Engineer: The target is a HIT family protein, with this sequence: MECLFCQIVKGKIPSEVIFENKRVLAFLDVNPCSNGHTVVIPKKHYEKLSQIPDKEVKNLFSVVVKLAGKIQKQMKASAFNIGINDGEFAGQVIPHVHVHIIPRYKGDGGGSVHSIVQGRVNKNKLREIAEKIRR

The starting minibinder has this sequence: GELRRELRRIAERLMRRVARVARNQVESIRARTRRGGNPRADEALVERVQRHYQAMIESLELLAQ

Predicted structure:
Amino acid sequence: MECLFCQIVKGKIPSEVIFENKRVLAFLDVNPCSNGHTVVIPKKHYEKLSQIPDKEVKNLFSVVVKLAGKIQKQMKASAFNIGINDGEFAGQVIPHVHVHIIPRYKGDGGGSVHSIVQGRVNKNKLREIAEKIRR
Amino acid sequence: GELRRELRRIAERLMRRVARVARNQVESIRARTRRGGNPRADEALVERVQRHYQAMIESLELLAQ
């Protein structure tokens, strides 16, 4: 079964494309959080970040970085956030890797990446946690 | 035609997924409230989450037409 973003890549669903090359497509989010909110995707279907080959991840992020600067400049935004929802519990609805570029404007009422989750943490376990991750 | 039927099936599948994701996020916020969170701020966040996913549902409903 084909996904919604694959249909956009094939041109079967209209979108406001702002960048395209052989491997990457970028278009405006149709339910934007801010003016200029953009989605950047690999043209090939990968549901999870872990499925993308290293070379394609590097190509995707290179496009994200260049576009974020261009969008900030052209929209006269004060800043931007770059984010990815990977997995349903992080809010991934469309099962195709997509990177959000969200321009930020003075007074927009938005938060930072530290406000995504408000859980209790044990800062006394940082060494233990780091050792676990490195394994 | 065939394209229209395929897009309808995709939209309907995604609408079920949106509903599931929204429920999970709302429950996660409310679970924090039960553990001693801030009820006013948490319910305001729930309202924003629900409004966001409702907008996604509406977009998908248009695609399914």

Analyst: All the structures and outcomes we discuss are predictions from a structural model, plausible but not verified by measurement.

Engineer: What happens with N24Q in the binder's first helix and L63H in its second?

Analyst: Predicted affinity decreases. Originally, N24 rests against the target's F89 and L63 against its I13. With both replaced, the binder cannot be placed reliably, so there are no new contacts to show which change matters. The starting design remains the template, the best so far and the basis for further replacements.

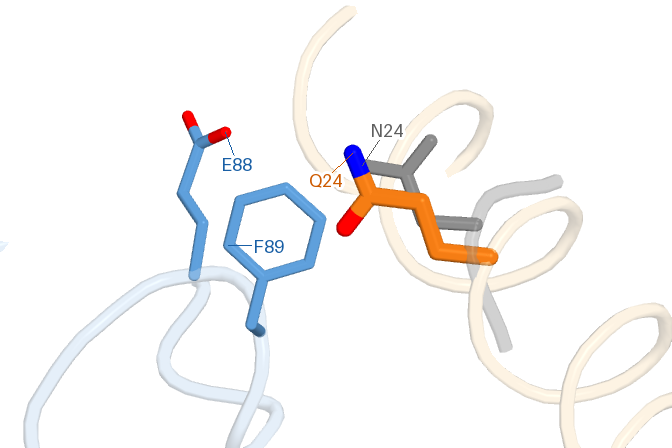
The binder's N24Q is shown with the old side chain in gray, the new one in orange, and target residues E88 and F89 in blue. In every panel, a dashed line is a polar contact in that particular model; a bond that most other predictions lack is treated as absent in the text.

Engineer: What about L3Q with R9F, both in the first helix?

Analyst: Computed binding is about the same. Glutamine at position 3 lies against the target's K12 as leucine does, and neither side chain at position 9 makes a lasting contact here. That suggests the K12 contact does not require a hydrophobic partner. Neither replacement is kept.

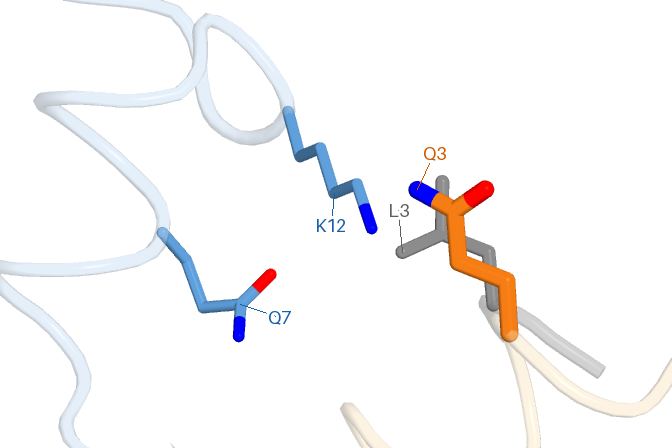
The binder's L3Q is shown with target residues Q7 and K12.

Engineer: And replacing two arginines in that helix, with R13Q and R17H?

Analyst: This design underperforms in silico. R13 only grazes the target's M1, but R17 forms salt bridges with the target's E47 and E88, lies against its V93 and hydrogen-bonds to that valine's backbone. The variant has no dependable placement. Losing R17's reach and charge is the likelier cause, though the pair does not isolate it.

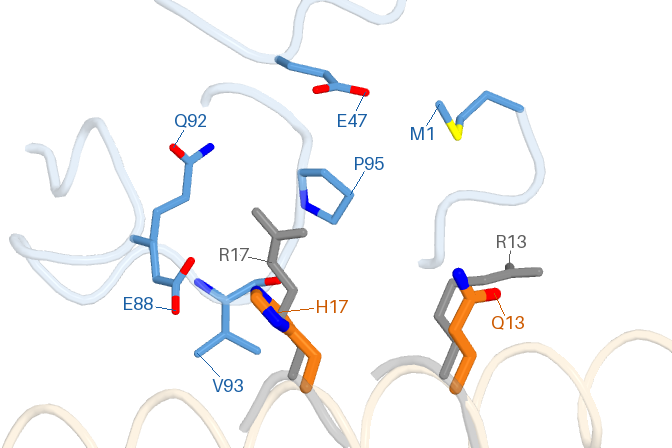
The binder's R17H and R13Q appear with target residues M1, E47, E88, Q92, V93 and P95.

Engineer: Suppose R17H comes with L7V instead.

Analyst: Predicted affinity is lower than the template's. H17 still touches the target's E88 and V93 and keeps the backbone hydrogen bond, but both salt bridges disappear, as expected for a shorter, mostly neutral side chain. V7 retains the target's I13 while losing its Q7. Either replacement could contribute.

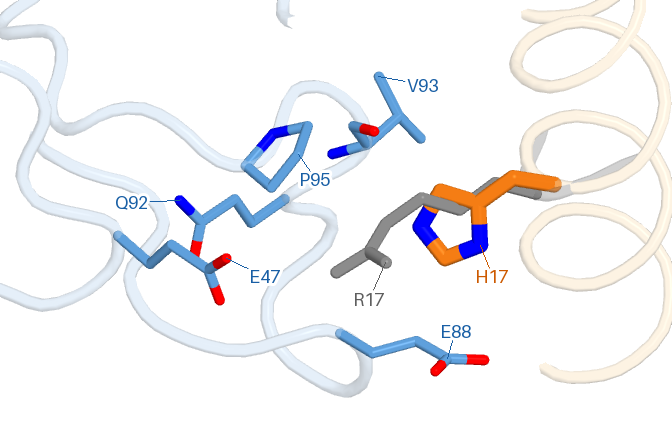
The binder's R17H is drawn with target residues E47, E88, Q92, V93 and P95.

Engineer: How does V18A, in the first helix, do alone?

Analyst: Predicted affinity increases. Alanine still touches the target's V93, and the binder's L14 now reaches that valine too, although its N24 loses the target's F89. The smaller side chain may let the helix settle more snugly around V93. This design becomes the template.

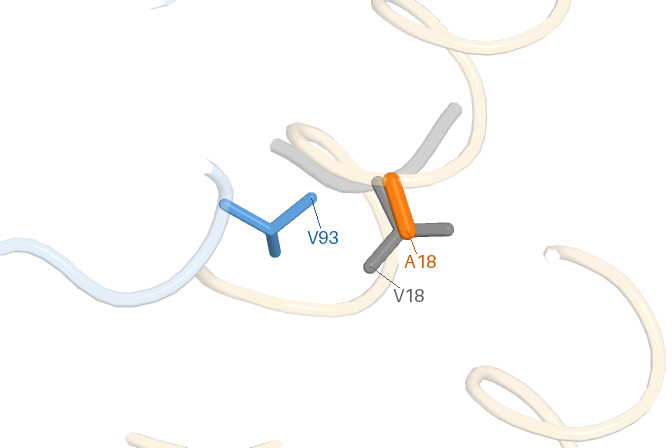
The binder's V18A is shown beside the target's V93.

Engineer: From there, what do E6K and L14Y do?

Analyst: Computed binding goes down. K6 gives up glutamate's hydrogen bond to the target's Q7 and touches its E2, but also approaches the like charge of its K10. L14 fits against the target's hydrophobic L4, V93 and I94, whereas tyrosine trades V93 for P95. Repulsion, a poorer fit for the ring, or both could be responsible.

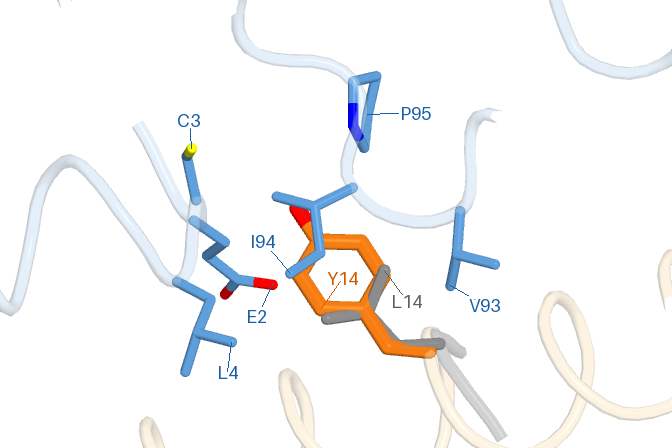
The binder's L14Y appears among target residues E2, C3, L4, V93, I94 and P95.

Engineer: What about Q25V in the first helix with Y53E in the second?

Analyst: The calculation disfavors the pair. Q25 only brushes the target's G91, while Y53 leans on its V93, and neither new side chain holds a steady contact. Exchanging an aromatic ring for a charge near that valine seems the larger cost, but the two effects are not separated.

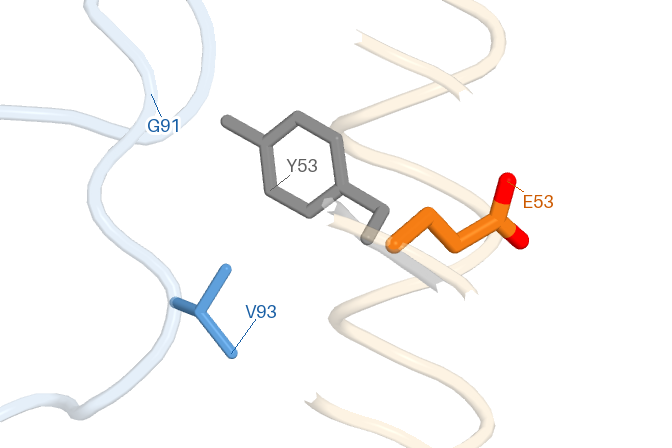
The binder's Y53E is shown with target residues G91 and V93.

Engineer: And A18D together with R35M?

Analyst: Predicted affinity is far lower. In the template, A18 sits against the target's V93, and R35, further along the first helix, hardly reaches its R120. No reliable bound arrangement emerges for the variant. A plausible reason is that aspartate must shed water to sit against a valine that cannot compensate for its charge.

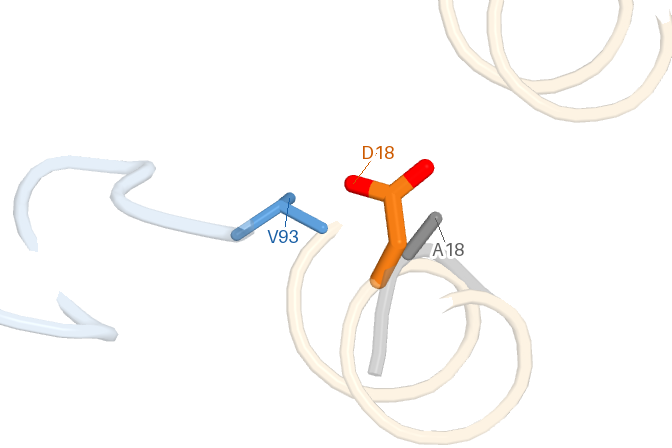
The binder's A18D is shown near the target's V93, with the variant laid onto the template's pose.

Engineer: How does the design with L14W and Y53L fare?

Analyst: It underperforms in silico by a wide margin. Both original residues touch the target's V93, and L14 also meets its L4 and I94. The variant's position is too uncertain to give contacts. Tryptophan may crowd this patch while the shorter leucine at 53 covers less of it.

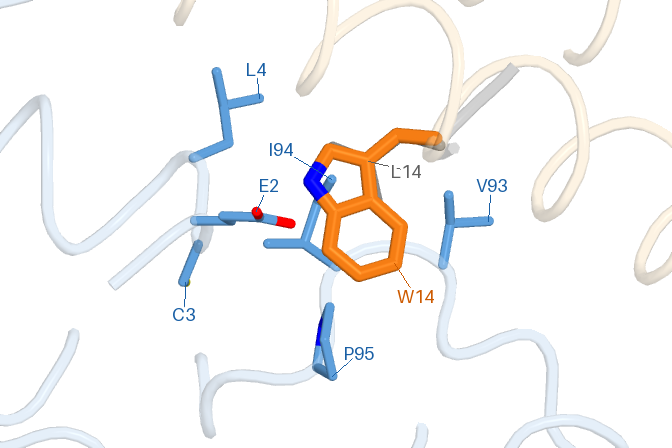
The binder's L14W is drawn with target residues E2, C3, L4, V93, I94 and P95.

Engineer: What does I10F do by itself?

Analyst: Predicted affinity decreases. From the first helix, I10 contacts the target's E2 and L4. Phenylalanine keeps E2 and adds the target's C3 and Q7, but loses L4. Elsewhere, the binder's R17 gains a salt bridge to the target's E47, and its L63 reaches the target's L4. Those gains fall short, suggesting that isoleucine's fit matters more than extra contacts.

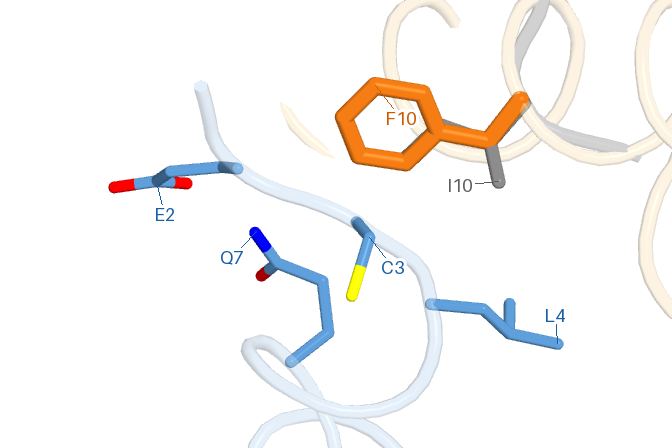
The binder's I10F appears with target residues E2, C3, L4 and Q7.

Engineer: And I10W combined with Y53V?

Analyst: Computed binding goes down sharply. The template has I10 against the target's E2 and L4 and Y53 against its V93, while the variant finds no trustworthy placement. Together with I10F, this is consistent with position 10 being ill suited to a large ring, although shortening residue 53 may add to the loss.

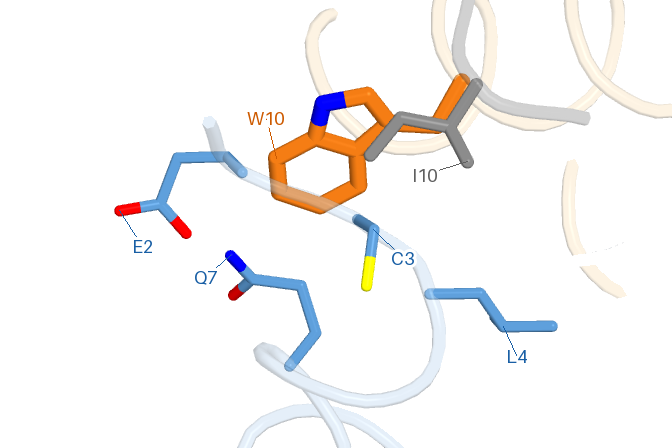
The binder's I10W is shown with target residues E2, C3, L4 and Q7.

Engineer: What about L7I in the first helix and E61R in the second?

Analyst: The calculation favors this design. I7 keeps leucine's hydrophobic contact with the target's I13 and drops the one with its Q7. Residue 61 has no lasting target contact before or after its charge is reversed. The contacts do not explain the gain, and both replacements join V18A in the template.

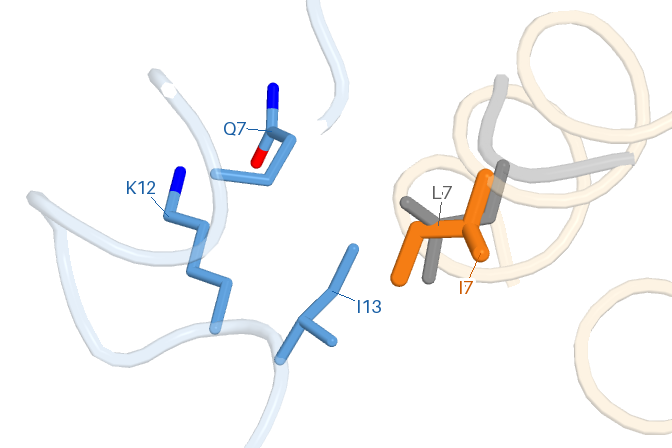
The binder's L7I is drawn with target residues Q7, K12 and I13.

Engineer: On that template, how do A55G and M56E in the second helix behave?

Analyst: Predicted affinity is lower. M56 lies against the target's V93, whereas glutamate contacts its N31 instead. Residue 55 only skims N31 as either alanine or glycine. Losing methionine's nonpolar cover for the valine is a reasonable explanation, though glycine can also loosen a helix.

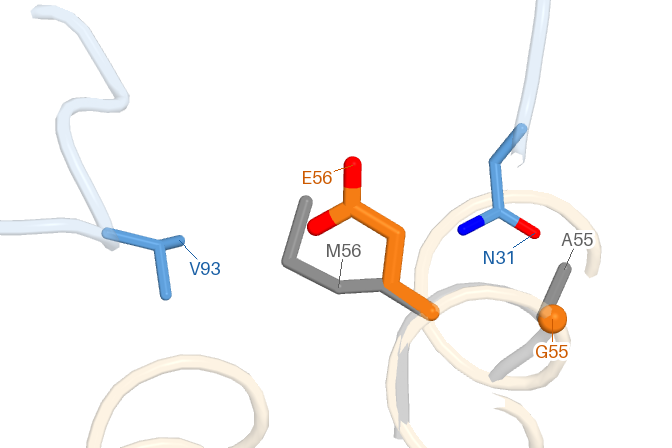
The binder's M56E and A55G appear with target residues N31 and V93.

Engineer: What if A55G is paired with V21I?

Analyst: Predicted affinity is essentially unchanged. I21, in the first helix, meets the target's E88, G91 and V93 just as valine does, and G55 makes a backbone hydrogen bond to its N31. The target's E88 gains a salt bridge with the binder's R17 but loses contact with its R20. These shifts may offset each other, and the template stays.

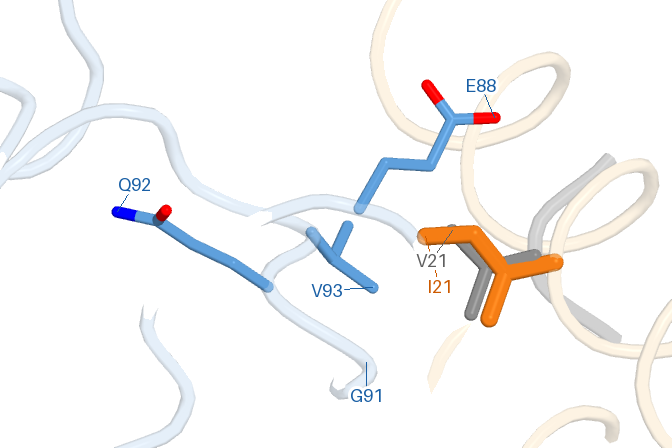
The binder's V21I is shown with target residues E88, G91, Q92 and V93.

Engineer: And A55S with M56E?

Analyst: That design underperforms in silico. Serine turns a glancing contact with the target's N31 into a hydrogen bond, but E56 again leaves the target's V93 for N31. The binder's R13 also loses a hydrogen bond to the target's E2 backbone. Both designs carrying M56E fall behind, which points to the methionine without isolating it.

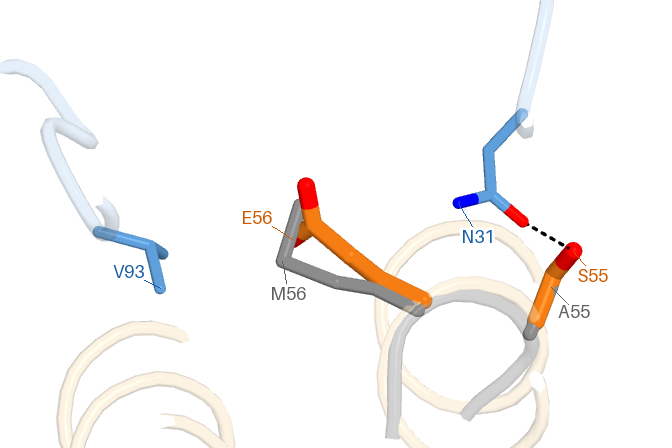
The binder's M56E and A55S are drawn with target residues N31 and V93.

Engineer: What happens with E6G alone?

Analyst: Computed binding holds roughly steady. E6 hydrogen-bonds to the target's Q7 but sits near its E2, another negative charge. Glycine makes no lasting contact, so it may remove an attraction and a repulsion of similar size. It is not carried forward.

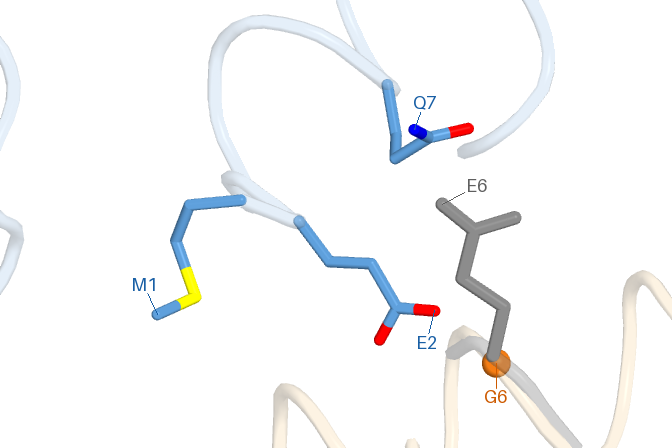
The binder's E6G appears with target residues M1, E2 and Q7.

Engineer: How about L63R, near the end of the second helix?

Analyst: It is disfavored by the calculation. Arginine still lies against the target's I13, but brings a charge to a hydrophobic contact, which may suit it poorly. The binder's E6 also loses its hydrogen bond to the target's Q7, while its R32 gains one to the target's Q118.

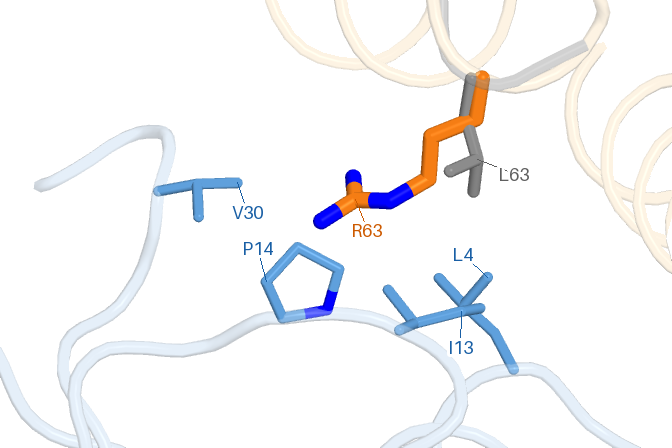
The binder's L63R is shown with target residues L4, I13, P14 and V30.

Engineer: And E6L with L63S?

Analyst: Predicted affinity stays about level. L6 rests against the target's E2 without glutamate's repulsion, giving up the hydrogen bond to its Q7, and S63 no longer reaches the target's I13. A gain at 6 might cancel a loss at 63, or both effects might be small. The template is unchanged.

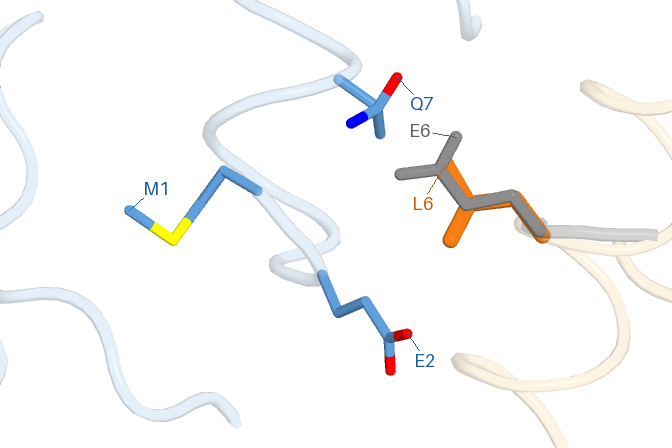
The binder's E6L is drawn with target residues M1, E2 and Q7.

Engineer: What does E6L do alongside V21I?

Analyst: This design outperforms the template in silico. L6 again replaces a like charge beside the target's E2 with a neutral contact, and I21 keeps the target's E88, G91 and V93. The binder's R17 gains a salt bridge to E88, while its R20 loses packing there and its R13 loses the bond to the target's E2 backbone. Each replacement also appears in a level design with another partner, so neither earns sole credit. Both are kept.

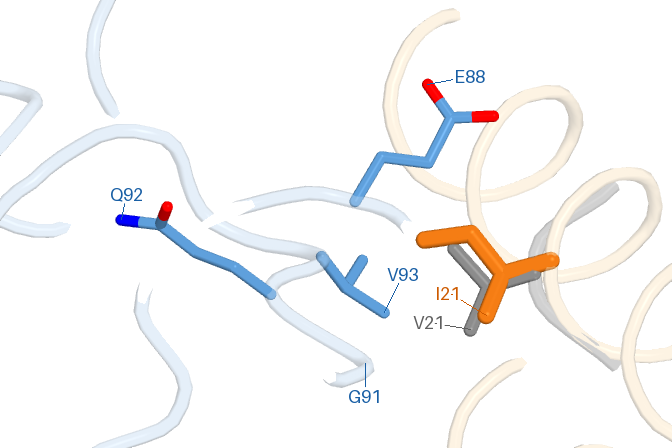
The binder's V21I appears with target residues E88, G91, Q92 and V93.

Engineer: Which design is best overall?

Analyst: That one, carrying E6L, L7I, V18A, V21I and E61R. Its predicted affinity is far higher than the starting design's, and its interface is modelled with confidence. Its sequence is: GELRRLIRRIAERLMRRAARIARNQVESIRARTRRGGNPRADEALVERVQRHYQAMIESLRLLAQ

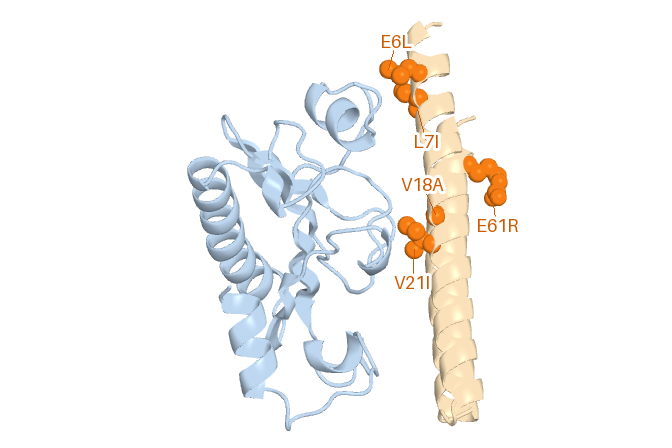
The whole final complex shows the target in pale blue and the binder in pale orange, with side chains that differ from the start as orange spheres.

Engineer: So what does this target want from a binder?

Analyst: The predictions favor a close, largely nonpolar fit around the target's V93, supplied by the binder's L14, A18, I21, Y53 and M56, with a small side chain at 18. They also favor aliphatic residues nearby: the binder's I10 and L14 against the target's L4, and its I7 and L63 against the target's I13. An uncharged leucine at binder position 6 appears to suit the target's E2, at least alongside I21.

Polar contacts surround this core. The binder's R17 and R20 form salt bridges with the target's E88, and R17 also hydrogen-bonds to the backbone of the target's Q92 and V93. The binder's R9 pairs with the target's E2, and its S59 hydrogen-bonds to the target's N31.

On the binder, the predictions disfavor phenylalanine at 10 and arginine at 63. With less certainty, because the replacements come in pairs, they also argue against large rings at 14, histidine at 17, smaller side chains at 53, and acidic residues at 18, 53 or 56, facing the target's V93.